How does a small helical protein take hold of a surface that changes character along its length? Our target, a bacterial DUF2277 domain-containing protein, offers a helix bearing histidines and aspartates, followed by a largely nonpolar loop with exposed backbone. A binder has to meet rings, charges and bare peptide groups in turn.

The target sequence is: MCRNIHTLHNFEPAATSDEVHAAALQYVRKIAGTTKPSKANQEAFDHAVHEIAHLTQHLLDDLVATVPPKNREEEAEKARARAIKSGRYAAA

We start from this 90-residue minibinder: SEAQLREAREVVVLLREALAVIEDPGVSAEDVEEVYRGVSRRAKRFLNTVNVEYPDDPELQRNAEEVQRLARQVRRAYWARMRAEARRAQ

The binder's second helix runs along the site, from the target's H54 and H58, past D61 and D62, to the loop ending at P68. Its third helix also meets the histidines. Every structure here is computed, and every effect on binding is a judgment drawn from a predicted interface, with nothing measured.

## Position 75, lysine

Changing R to K at position 75, in the binder's third helix, is predicted to destabilize the complex. The arginine only grazes the target's D62, and the lysine variant cannot be placed reliably. Both residues are positive, so arginine's reach or flat tip may matter, but so faint a contact explains little.

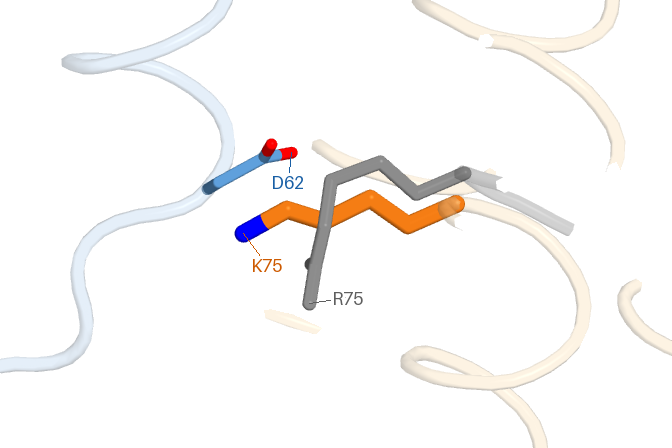
R to K at position 75 near the target's D62, with the old side chain gray, the new one orange and target residues blue. Throughout, dashed lines are the polar contacts of just the one model drawn; a bond that most other predictions lack is treated as absent in the text.

## Position 52, tryptophan

V to W at position 52, in the second helix, also destabilizes the predicted complex. Valine nestles against the target's T66, V67 and P68. With tryptophan the binding geometry becomes uncertain, perhaps because the double ring is too bulky for this loop.

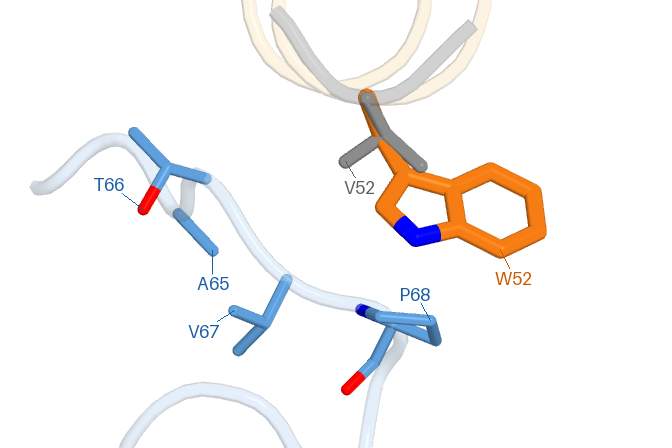
V to W at position 52, beside the target's A65, T66, V67 and P68.

## Position 33, serine

With E to S at position 33, the complex is predicted to be less stable. From the second helix, glutamate hydrogen bonds to the target's H54 and H58. The serine variant has no dependable placement, and its short side chain probably cannot span that gap.

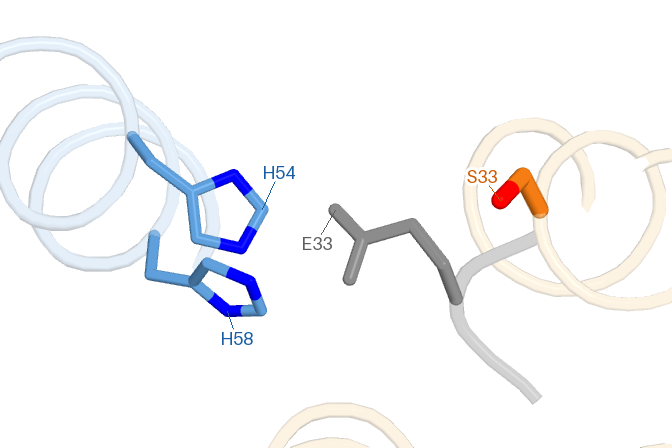
E to S at position 33, with the target's H54 and H58.

## Position 51, proline

The prediction for N to P at position 51 is a destabilized complex. Asparagine hydrogen bonds to the backbone of the target's A65 and leans on T66. Proline has no hydrogen to donate and tends to bend helices, either of which could explain why this variant finds no clear fit.

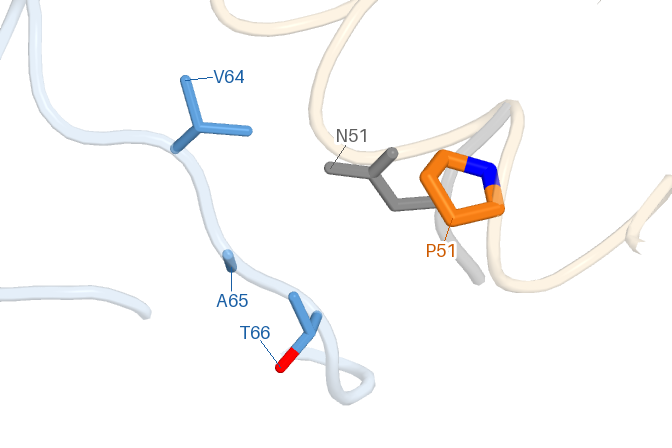
N to P at position 51, overlaid on the earlier design's pose, with the target's V64, A65 and T66.

## Position 48, threonine

N to T at position 48 is predicted to stabilize the complex. Asparagine, in the second helix, touches the target's V64 and A65 and hydrogen bonds to the A65 backbone. Threonine keeps both interactions with A65 and lets go of V64. No new contact explains the gain, though a compact polar side chain may fit more easily. This variant becomes the running best.

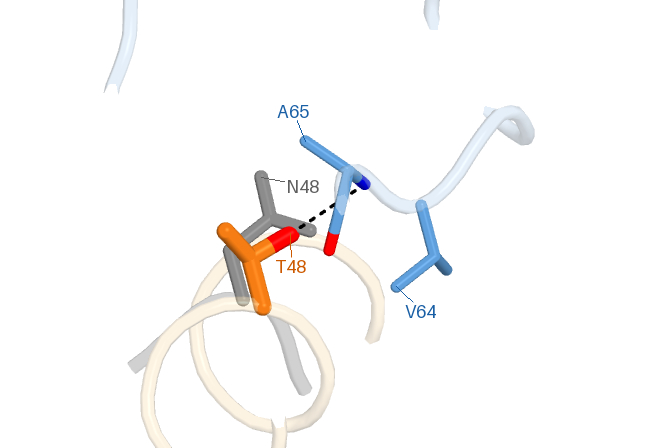
N to T at position 48, next to the target's V64 and A65.

## Position 36, methionine

Substituting Y to M at position 36, also in the second helix, brings a predicted gain in stability. Tyrosine rests against the target's H58 and hydrogen bonds to D62. Methionine keeps only the H58 contact, while the binder's S40 picks up contact with D61. A flexible chain may let the helix settle better than a rigid ring does. We carry M36 forward alongside T48.

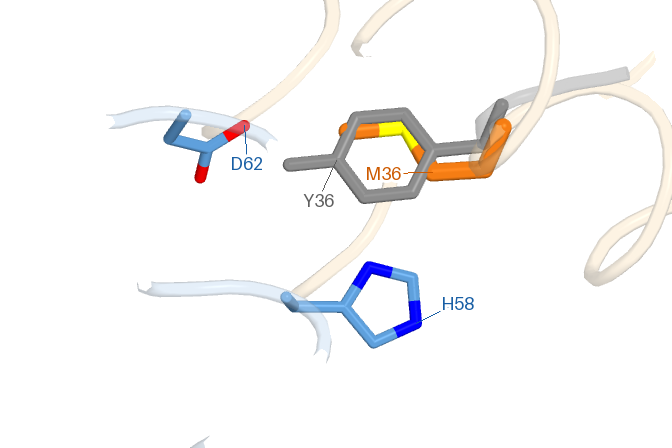
Y to M at position 36, with the target's H58 and D62.

## Position 33, arginine

E to R at position 33 is predicted to destabilize the complex sharply. Glutamate lies against the target's H54 and hydrogen bonds to both histidines, whereas the arginine variant leaves the pose unresolved. Arginine has length but reverses the charge. Together with serine, it suggests that the histidines favor an acceptor with enough reach.

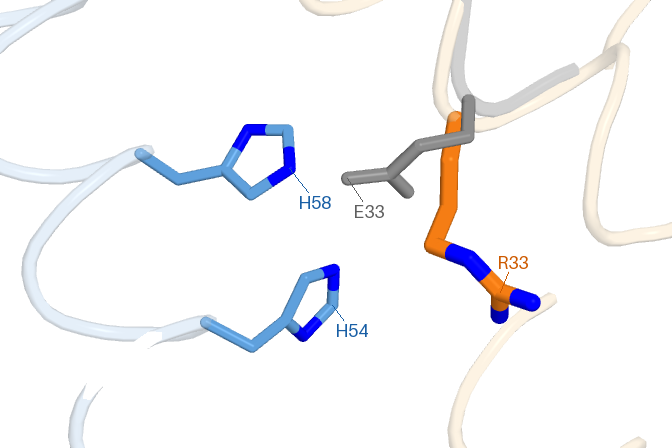
E to R at position 33, superimposed on the earlier design's pose, with the target's H54 and H58.

## Position 47, arginine

A large predicted loss of stability follows L to R at position 47. Leucine, in the second helix, makes a nonpolar contact with the target's V64. The arginine variant has no trustworthy pose, plausibly because a charged group is a poor partner for valine.

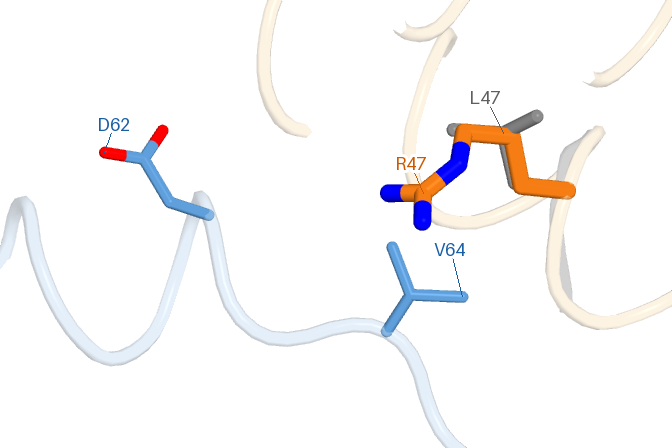
L to R at position 47, laid over the earlier design's pose, with the target's D62 and V64.

## Position 48, leucine

T to L at position 48 strongly destabilizes the modelled complex. Threonine sits against the target's A65 and hydrogen bonds to its backbone; with leucine, the arrangement is uncertain. Asparagine and threonine both make that bond and leucine's side chain cannot, so a small polar group seems important here.

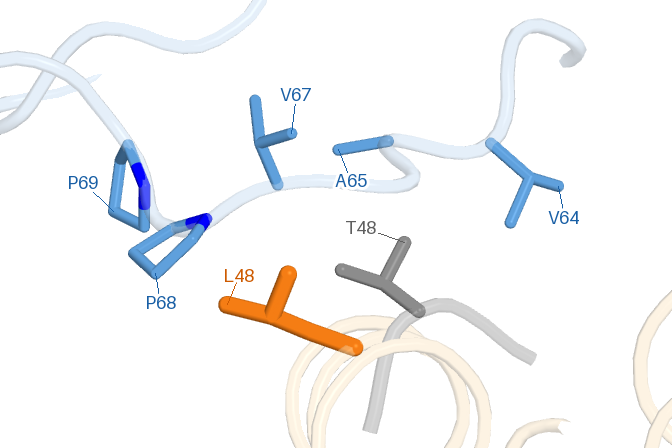
T to L at position 48, with the target's V64, A65, V67, P68 and P69.

## Position 78, leucine

For Y to L at position 78, in the third helix, the predicted destabilization is again large. Tyrosine hydrogen bonds to the target's H54 and H58 and presses against H58. The leucine variant cannot be positioned with confidence. It has neither ring nor hydroxyl, so we cannot tell which is missed more.

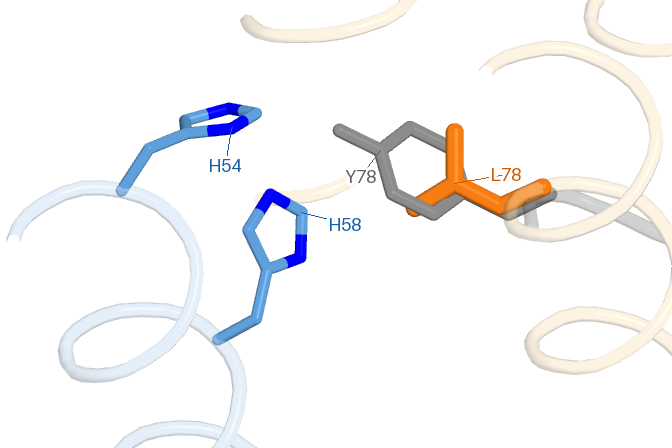
Y to L at position 78, facing the target's H54 and H58.

## Position 37, glutamine

R to Q at position 37 is predicted to make the complex less stable. From the second helix, arginine lies along the target's Q57, H58 and D61, forming a salt bridge with D61. Glutamine merely brushes D61. The binder's R41 gains a salt bridge to D61 and R75 engages H58, but S40 loses its hydrogen bond to D62 and W79 leaves both histidines. Arginine's length and charge apparently help seat the whole patch.

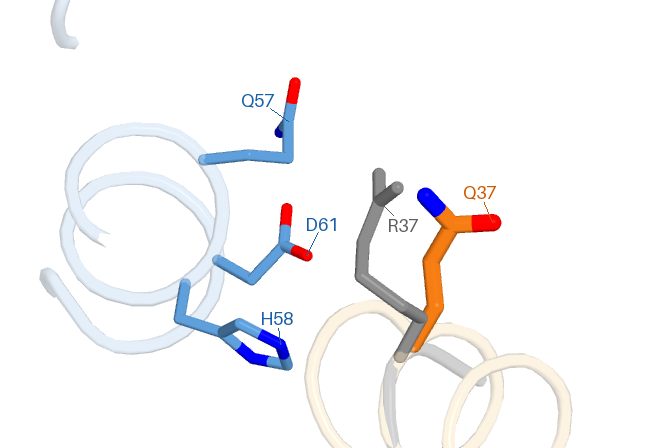
R to Q at position 37, with the target's Q57, H58 and D61.

## Position 36, lysine

The complex is predicted to be stabilized by M to K at position 36. Methionine simply rests against the target's H58. Lysine preserves that contact, adds a hydrogen bond to H58 and forms a salt bridge with D62, while the binder's N51 regains contact with T66. Lysine seems to pair methionine's flexibility with a charge suited to the aspartate. K36 joins T48 in the running best.

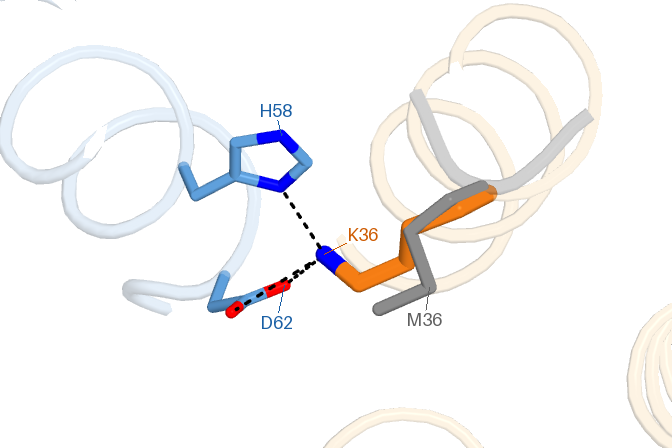
M to K at position 36, with the target's H58 and D62.

## Position 36, valine

K to V at position 36 is predicted to destabilize the complex. Lysine's hydrogen bond to the target's H58 and salt bridge with D62 disappear, and valine scarcely reaches H58. The binder's E33 and R75 add contacts with H58, but S40 loses its bond to D62. A short, uncharged side chain appears unable to serve both target residues.

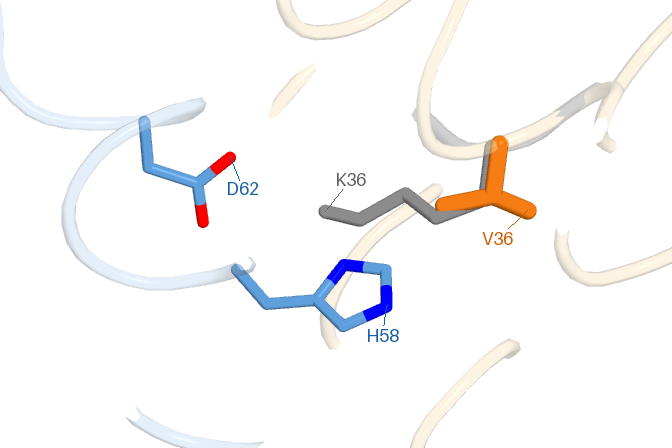
K to V at position 36, with the target's H58 and D62.

## Position 36, leucine

With K to L at position 36, predicted stability falls steeply. Leucine also gives up lysine's polar bonds and only skims the target's H58. The binder's R75 engages H58 and D62, but R37 loses H58, and S40 loses both D61 and D62. Since uncharged methionine did lie against H58, branching may be a problem as well as the missing charge.

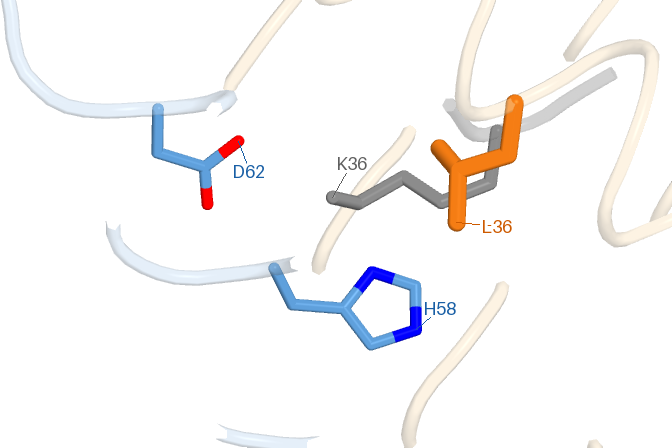
K to L at position 36, with the target's H58 and D62.

## Position 24, asparagine

D to N at position 24 leaves the predicted stability essentially unchanged. This position lies in a binder loop, and neither residue makes lasting contact with the target, so the charge probably matters little. The running best keeps D24.

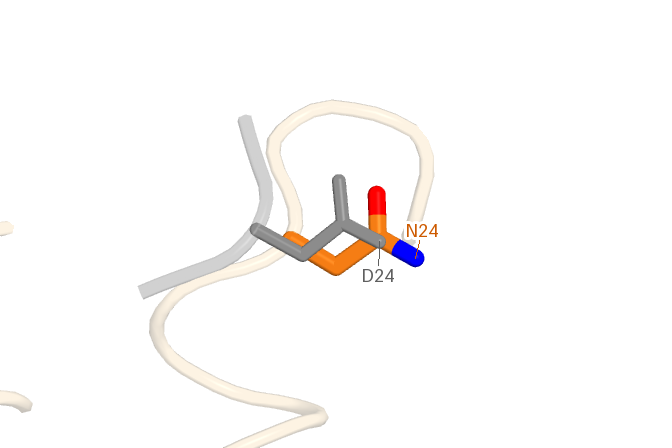
D to N at position 24, with no target residue close enough to be drawn.

## Position 44, glutamine

K to Q at position 44, in the second helix, is predicted neither to stabilize nor to destabilize the complex appreciably. Lysine hydrogen bonds to the backbone of the target's L60 and L63 and touches D61 and L63. Glutamine keeps those bonds and the L63 contact, and meets D61 through a backbone hydrogen bond instead. Donating hydrogen bonds seems to count for more than charge here. K44 stays.

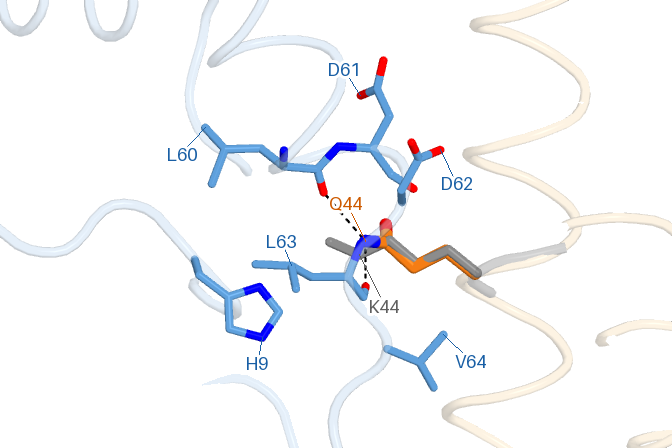
K to Q at position 44, among the target's H9, L60, D61, D62, L63 and V64.

## Position 78, glycine

Y to G at position 78 is predicted to destabilize the complex severely. Tyrosine touches and hydrogen bonds to both target histidines, and glycine keeps none of this. The binder's W79 also loses H54 and L55, and S40 loses D61. As with leucine, the result suggests that tyrosine anchors this end of the interface, though glycine may also loosen the helix.

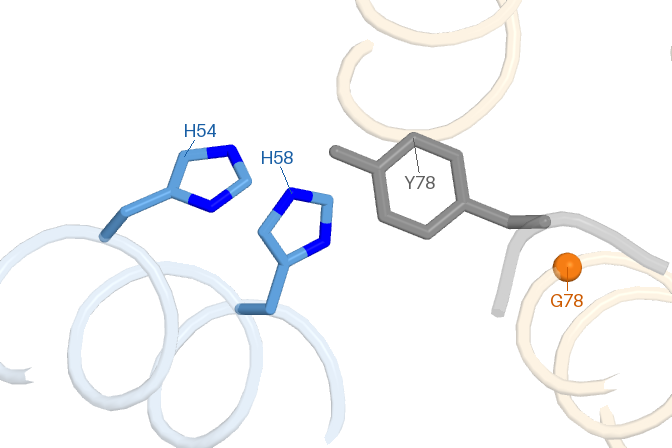
Y to G at position 78, with the target's H54 and H58.

## Position 47, methionine

Predicted stability holds about level with L to M at position 47. Methionine lies against the target's V64 just as leucine does. Given the result with arginine, nonpolar character seems to matter more than exact shape. We retain L47.

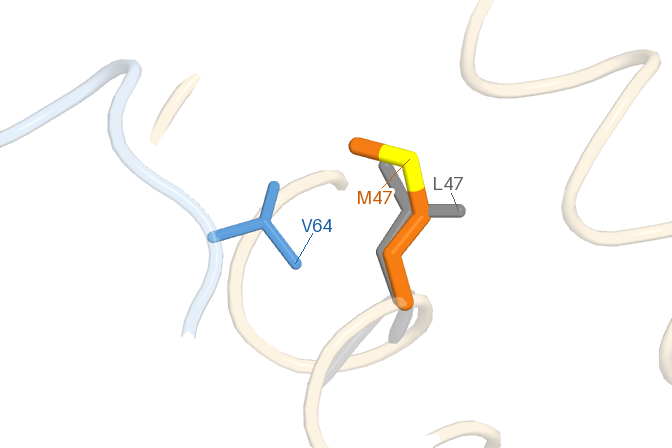
L to M at position 47, beside the target's V64.

## What this target wants

The best design overall carries two substitutions, Y to K at position 36 and N to T at position 48. Its interface is modelled with confidence, and the complex is predicted to be far more stable than at the start.

Its sequence is: SEAQLREAREVVVLLREALAVIEDPGVSAEDVEEVKRGVSRRAKRFLTTVNVEYPDDPELQRNAEEVQRLARQVRRAYWARMRAEARRAQ

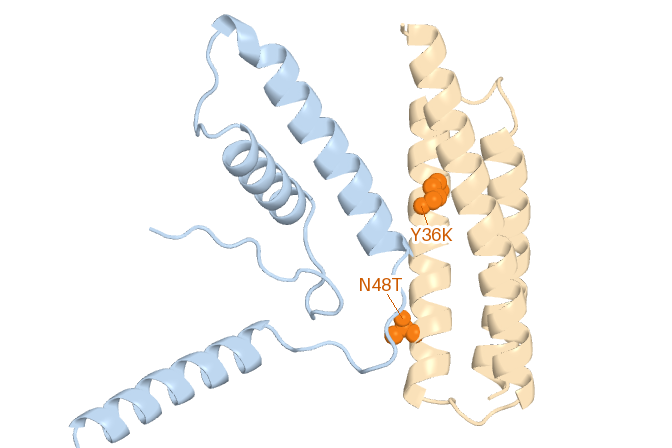
The whole final complex, with the target pale blue, the binder pale orange and the side chains that differ from the start as orange spheres.

At the target's H54 and H58, the predictions favor the binder's E33 and Y78, polar side chains with the reach to hydrogen bond to both rings. At D61 and D62, they favor long, positive side chains, R37 and K36, with arginine also preferred at 75. The binder's S40, R41 and W79 support these patches, although none was varied.

Toward the target's loop, the predictions favor a hydrogen bond donor at binder position 44, either lysine or glutamine, with threonine at 48 and asparagine at 51 meeting the A65 backbone. Leucine or methionine at 47 and a compact valine at 52 cover the nonpolar surface.

They argue against shortening or reversing the charge of E33, branched nonpolar residues at 36, neutralizing R37 and removing the tyrosine at 78. Along the loop, they disfavor arginine at 47, leucine at 48, proline at 51 and a bulky ring at 52.